Substitutions in a minibinder against a Parabacteroides RelE/ParE family protein

The target is a Parabacteroides plasmid stabilization protein of the RelE/ParE family, or possibly one domain of it. Its site is largely helical, with aromatic and aliphatic side chains flanked by charged ones. All structures and binding changes described here are computational predictions, not observations.

Target sequence: MRVIWQESVQCDIETAFLEGLARFGEKVAKRFFVHIWDYDSRLAAFPYMGKVECFLSGSSKEYRSLVVHNHYKLIYRVSEEEDTVYVVALWDTRRNPQDMDAGLSDDRE

Starting binder, 72 residues: SVSKAFGKFLVRLFSLIAEAYANMAKSLDEVKKFAGDLLKELKKAIGKDKELNKQADEAYEEALEKFKKLQQ

Structure prediction before any mutation:
């Protein structure tokens, strides 16, 4: 299955990377990026590996999540029609889950 | 396993590294070391894909040029 990392998640990853570099140094920031990008091939092979997000049930789209690197999770959806996984957000798991739905409004097309 | 989106993301990431290191008043040698080490790790995932290897090398070189320009 094809994997597309949307602009929104690219921005989230960049923000988290720069914060990690400033706060924790080069080794942590490098491992963070390499680890997150490893999910490109994993999601291509196993698009349904993440759990369905119940806090996003009000959406017309079914979102899934994977806990990645420390306190982050990737939010994504599968389009079987397009044979494509859309990675849409990198979410900080320490935030209120209710805010997650508001942050995905742009992905609704 | 490596998509074309990966190449474009590398360009953006290396550009951000250049900006971050310039803002932290790091030396050119420090940015070369970090960006070079990261490039090595990412090339393991890229493998023998000629286009992605070219894009990764270009992203690295562009970042070094950007860093030098930001230090002017």
């Amino acid at each position: 299955m094809r994997v597309i990392w949307q602009e929104s998640v690219q921005c989230d990853i960049e923000t988290a990377f720069l914060e990690g570099l400033a706060r924790f140094g080069e080794k942590v920031a490098k491992r963070f990026f390499v680890h997150i990008w490893d999910y490109d091939s994993r999601l291509a092979a196993f698009p349904y590996m993440g759990k369905v997000e119940c806090f996003l049930s009000g959406s017309s789209k079914e979102y899934r999540s994977l806990v990645v690197h420390n306190h982050y999770k990737l939010i994504y959806r599968v389009s079987e029609e397009e044979d494509t996984v859309y990675v849409v957000a990198l979410w900080d798991t320490r935030r209120n889950p209710q805010d997650m739905d508001a942050g995905l409004s742009d992905d609704r097309e | 396993s490596v998509s074309k989106a990966f190449g474009k993301f590398l360009v953006r990431l290396f550009s951000l590294i250049a900006e971050a290191y310039a803002n932290m008043a790091k030396s050119l040698d420090e940015v070369k070391k970090f960006a070079g080490d990261l490039l090595k790790e990412l090339k393991k995932a890229i493998g023998k894909d000629k286009e992605l290897n070219k894009q990764a090398d270009e992203a690295y070189e562009e970042a070094l040029e950007k860093f030098k320009k930001l230090q002017q």

The binder meets the site through its first two helices. Each round is compared with the incumbent, the best design so far.

Round 1. With L39M, predicted affinity stays about the same. Neither leucine nor methionine at this helix 2 position holds a steady target contact, which may explain the tolerance, although binder F34 loses its packing on target K30. The starting design remains the incumbent.

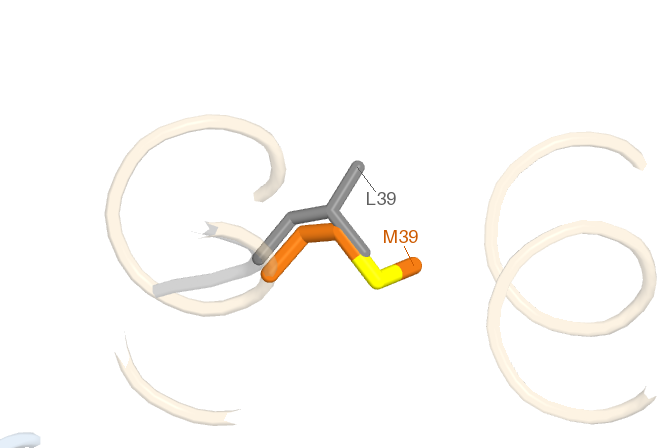
L39M, with no target residue near enough to draw; close-ups show the old side chain in gray, the new in orange and target residues in blue. Dashes in these pictures mark polar contacts in a single prediction; the description keeps to bonds found in a majority of the models.

Round 2. As for A5I/L16F, the binder is predicted to bind more loosely. In helix 1, A5 has no steady contact, while L16 lies against target E14 and L18. The variant cannot be placed reliably. Phenylalanine may crowd that patch, but either substitution could be responsible, and neither is kept.

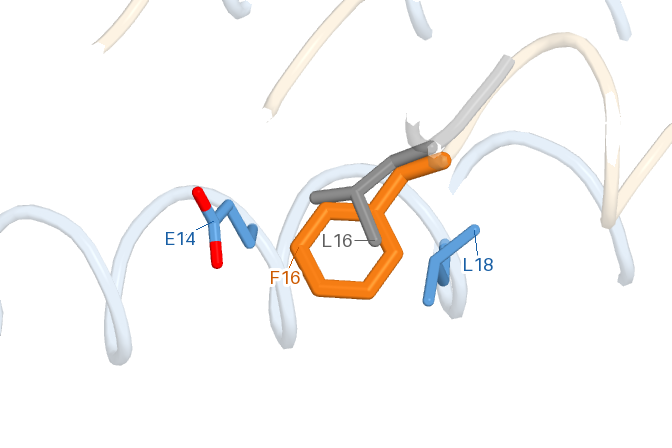
L16F beside target E14 and L18.

Round 3. The F6I/A20L change hurts predicted binding and is dropped. In helix 1, F6 rests on target W37, and A20 grazes target L18 and L21. Losing an aromatic pairing or adding bulk at position 20 could each be costly; no dependable pose distinguishes them.

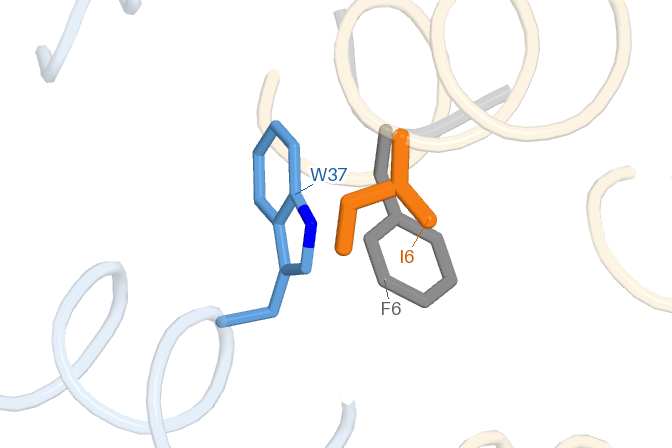
F6I beside target W37.

Round 4. With F6E/F34Y, affinity is expected to fall sharply. Glutamate replaces the ring that meets target W37 with a charge, while tyrosine adds a hydroxyl to the helix 2 ring lying against target F17, E26 and K30. The pose is uncertain, this round cannot apportion the loss, and the incumbent stands.

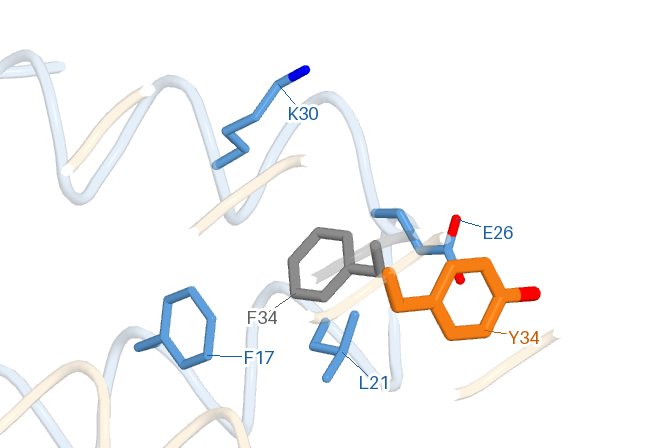
F34Y, laid onto the earlier design's pose, with target F17, L21, E26 and K30.

Round 5. For S1T/L13Y, modelled binding matches the incumbent's, and neither is adopted. At the binder's N-terminus, threonine brushes target S41, where serine had no steady contact. In helix 1, L13 contacts target F17 and F33, whereas tyrosine contacts F33 and W37. Among other adjustments, binder L16 picks up target F17 and binder F9 loses target I13 and F33. Packing seems redistributed without net gain.

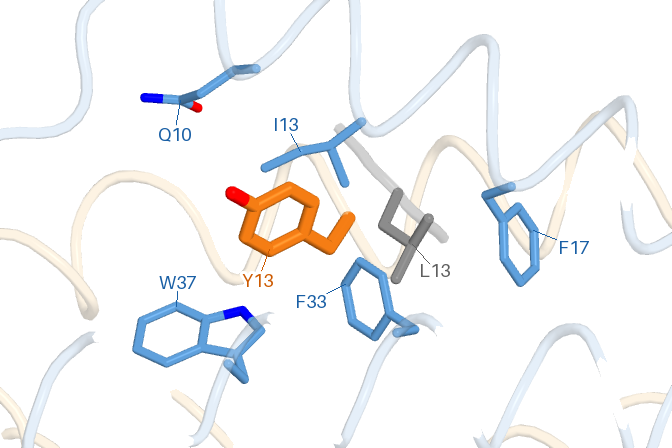
L13Y among target Q10, I13, F17, F33 and W37.

Round 6. The F34Y change alone greatly weakens predicted binding and is rejected. No reliable pose emerges, but the added hydroxyl plausibly lacks room or a hydrogen-bond partner where phenylalanine meets target F17, E26 and K30. This substitution suffices to explain round 4, leaving the effect of F6E unknown.

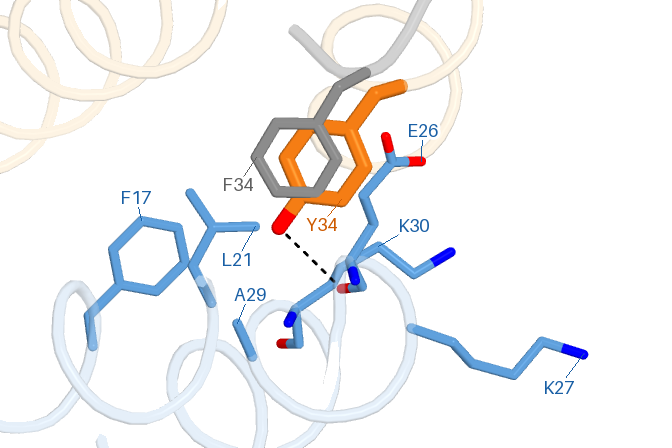
F34Y with target F17, L21, E26, K27, A29 and K30.

Round 7. With L13A, computed affinity holds roughly steady, and the incumbent stays. Alanine keeps the contact with target F33 but loses F17, and binder L38 replaces binder L42 against target F33. With both tyrosine and alanine tolerated, position 13 appears undemanding about size.

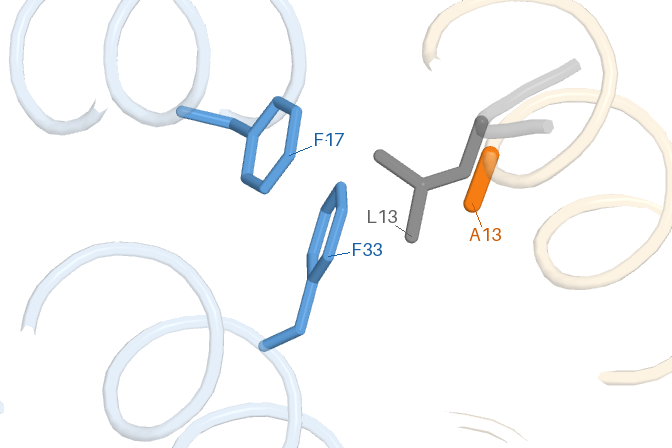
L13A beside target F17 and F33.

Round 8. As for F9K/L16A, the prediction is looser binding, and the pair is discarded. F9, in helix 1, spans target Q10, I13, E14, F33 and W37. Lysine brings a charge to this partly hydrophobic surface, while alanine shortens the side chain reaching target E14 and L18. Either could matter, and the pose is unresolved.

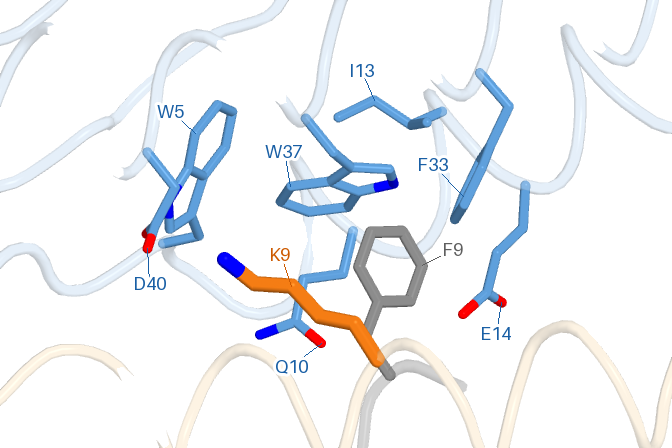
F9K among target W5, Q10, I13, E14, F33, W37 and D40.

Round 9. The V2I/R12E change lowers predicted affinity and is not kept. V2, in the N-terminal loop, only skims target D40, whereas R12 in helix 1 forms salt bridges with target E7 and E14. Repulsion after the charge reversal is the likelier cause, though it is not isolated and the variant lacks a trustworthy pose.

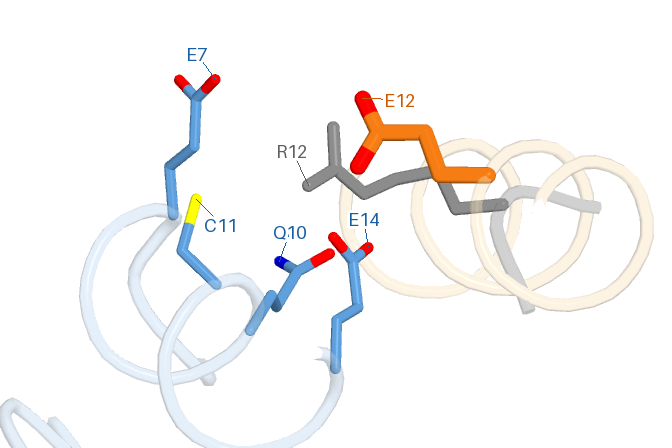
R12E near target E7, Q10, C11 and E14.

Round 10. With S3N, affinity will probably stay put. Neither small polar residue at this loop position engages the target steadily, so the interface seems indifferent to the exchange. The incumbent is retained.

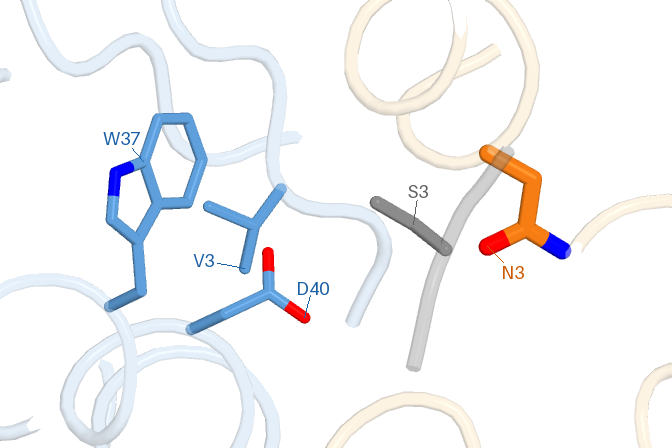
S3N near target V3, W37 and D40.

Round 11. For F9Y/E41R, looser binding is expected, and both are set aside. Tyrosine adds a polar group to the ring that meets target I13, F33 and W37. Arginine reverses the charge of a helix 2 residue resting on target V34. Without a credible pose, the cause stays open.

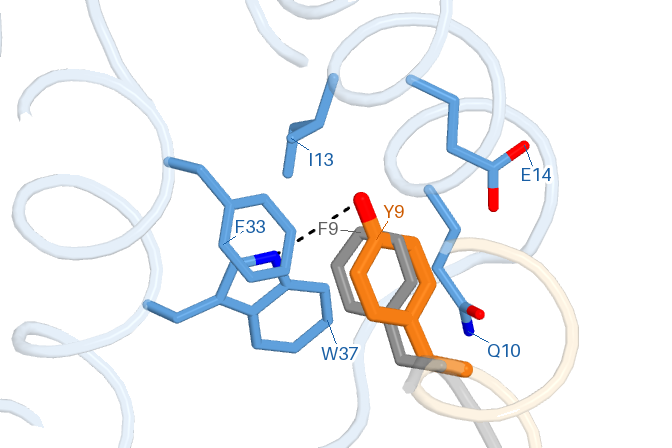
F9Y among target Q10, I13, E14, F33 and W37.

Round 12. The S1Q change is neutral for predicted binding and is not adopted. Glutamine just reaches target D40, where serine made no lasting contact. Such a glancing touch from a chain end probably contributes little.

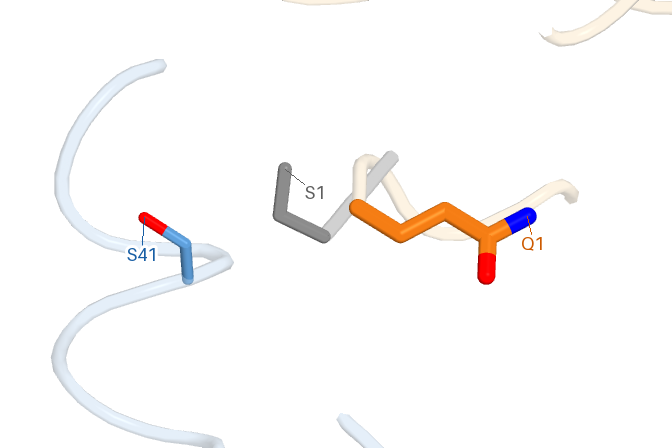
S1Q near target S41.

Round 13. With L10V/F34W, affinity is predicted to decrease, so the incumbent stands. L10, in helix 1, has no steady target contact, while tryptophan enlarges the ring against target F17, E26 and K30. The pose is uncertain and valine may contribute, but the result agrees with F34Y in suggesting little spare room at position 34.

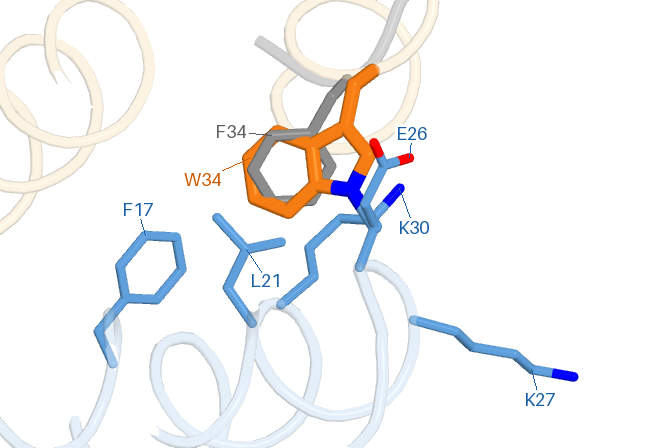
F34W with target F17, L21, E26, K27 and K30.

Round 14. As for L38P, modelled binding is far looser, and it is rejected. L38 only lightly touches target K30, F33 and V34, so lost contacts seem an insufficient explanation. Proline lacks a backbone amide hydrogen and probably distorts helix 2, consistent with the absence of a reliable pose.

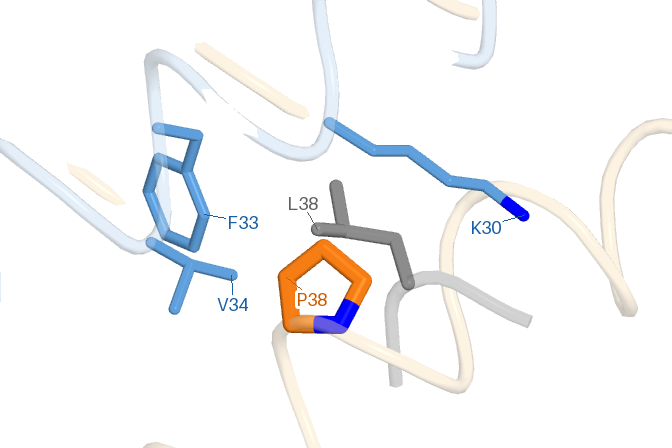
L38P beside target K30, F33 and V34.

Round 15. The I17Q change greatly helps predicted binding, and this variant becomes the incumbent. Both isoleucine and glutamine at this helix 1 position contact target F17, but the pose shifts. Binder F6 gains target W5, I36 and D40, while binder F9 loses target F33 and W37, and binder L16 loses target L18. The local contact does not explain the gain; removing a rigid, β-branched side chain may let the helix seat better.

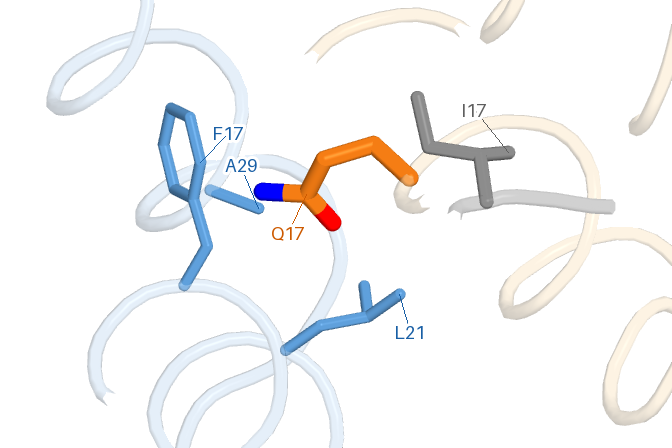
I17Q beside target F17, L21 and A29.

Round 16. With K8L/Q17G, predicted affinity increases again, and both substitutions enter the incumbent. Position 8, in helix 1, has no steady target contact before or after. Glycine trades glutamine's packing on target F17 for slight contact with F17, L18 and L21. Binder L16 regains target L18, while binder R12 stops packing on target E14. Removing the side chain may allow a closer approach, but neither substitution can be credited alone.

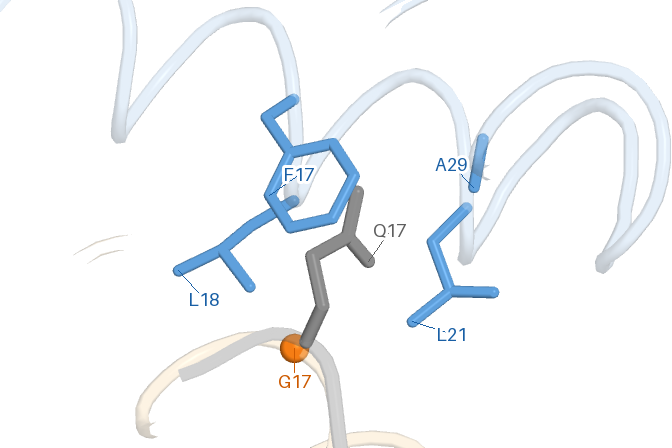
Q17G with target F17, L18, L21 and A29.

Round 17. For L13M/A20S, expected binding resembles the incumbent's, and neither is kept. Methionine retains target F17 and F33, exchanging I13 and E14 for I36. Serine, like alanine, grazes target L18 and L21. Binder R12 recovers its packing on target E14 and binder M24 reaches target A22, with no evident net benefit.

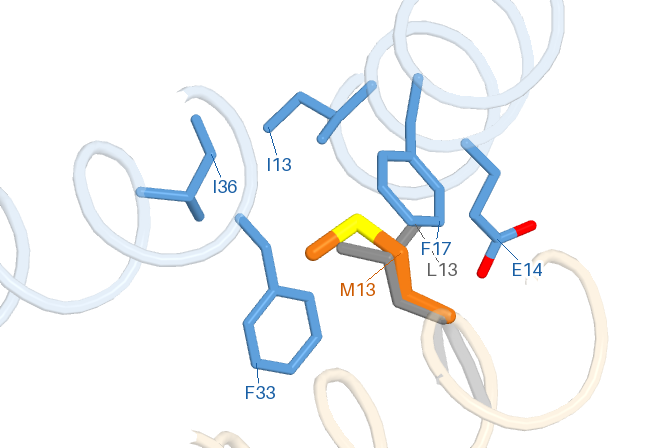
L13M among target I13, E14, F17, F33 and I36.

The best design overall comes from round 16 and differs from the start by K8L/I17G. It is predicted to bind far better, with a confidently modelled interface.

Final sequence: SVSKAFGLFLVRLFSLGAEAYANMAKSLDEVKKFAGDLLKELKKAIGKDKELNKQADEAYEEALEKFKKLQQ

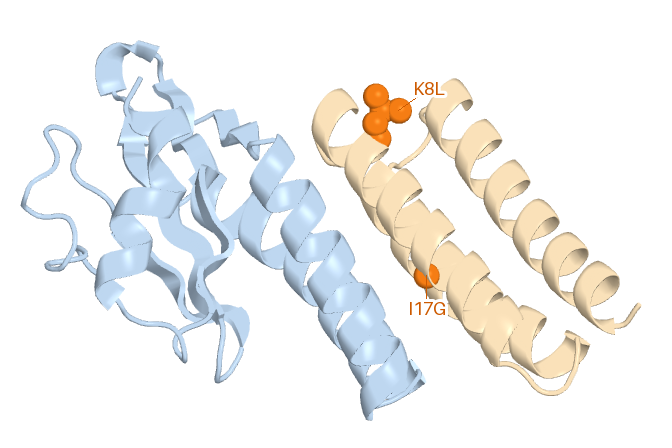
The final complex, with the target in pale blue, the binder in pale orange and the side chains that differ from the start as orange spheres.

For this target, the predictions favor hydrophobic packing from two intact helices, edged by complementary charges. In helix 1, the aromatic F6 meets target W5, I36, W37 and D40, and F9 meets target Q10 and I13. Binder L13 and F14 cover target F33, L16 reaches target L18, and Y21 and M24 rest on target L21. Binder R12 forms a salt bridge with target E14 and a hydrogen bond with target Q10. Retaining F6, F9, R12 and L16 appears prudent, although they were changed only in pairs.

In helix 2, the predictions favor phenylalanine at position 34, against target L21, E26, A29 and K30. Binder L38 and L42 adjoin target F33, and binder D37 pairs with target K30.

Position 17, facing target F17, does better with glutamine than isoleucine, and better still with glycine when accompanied by K8L. Position 13 accepts varied sizes, and positions 1, 3 and 39 tolerate the substitutions tried. The predictions most clearly disfavor tyrosine at position 34, proline at 38 and isoleucine at 17, and more tentatively tryptophan at 34 and a negative charge at 12.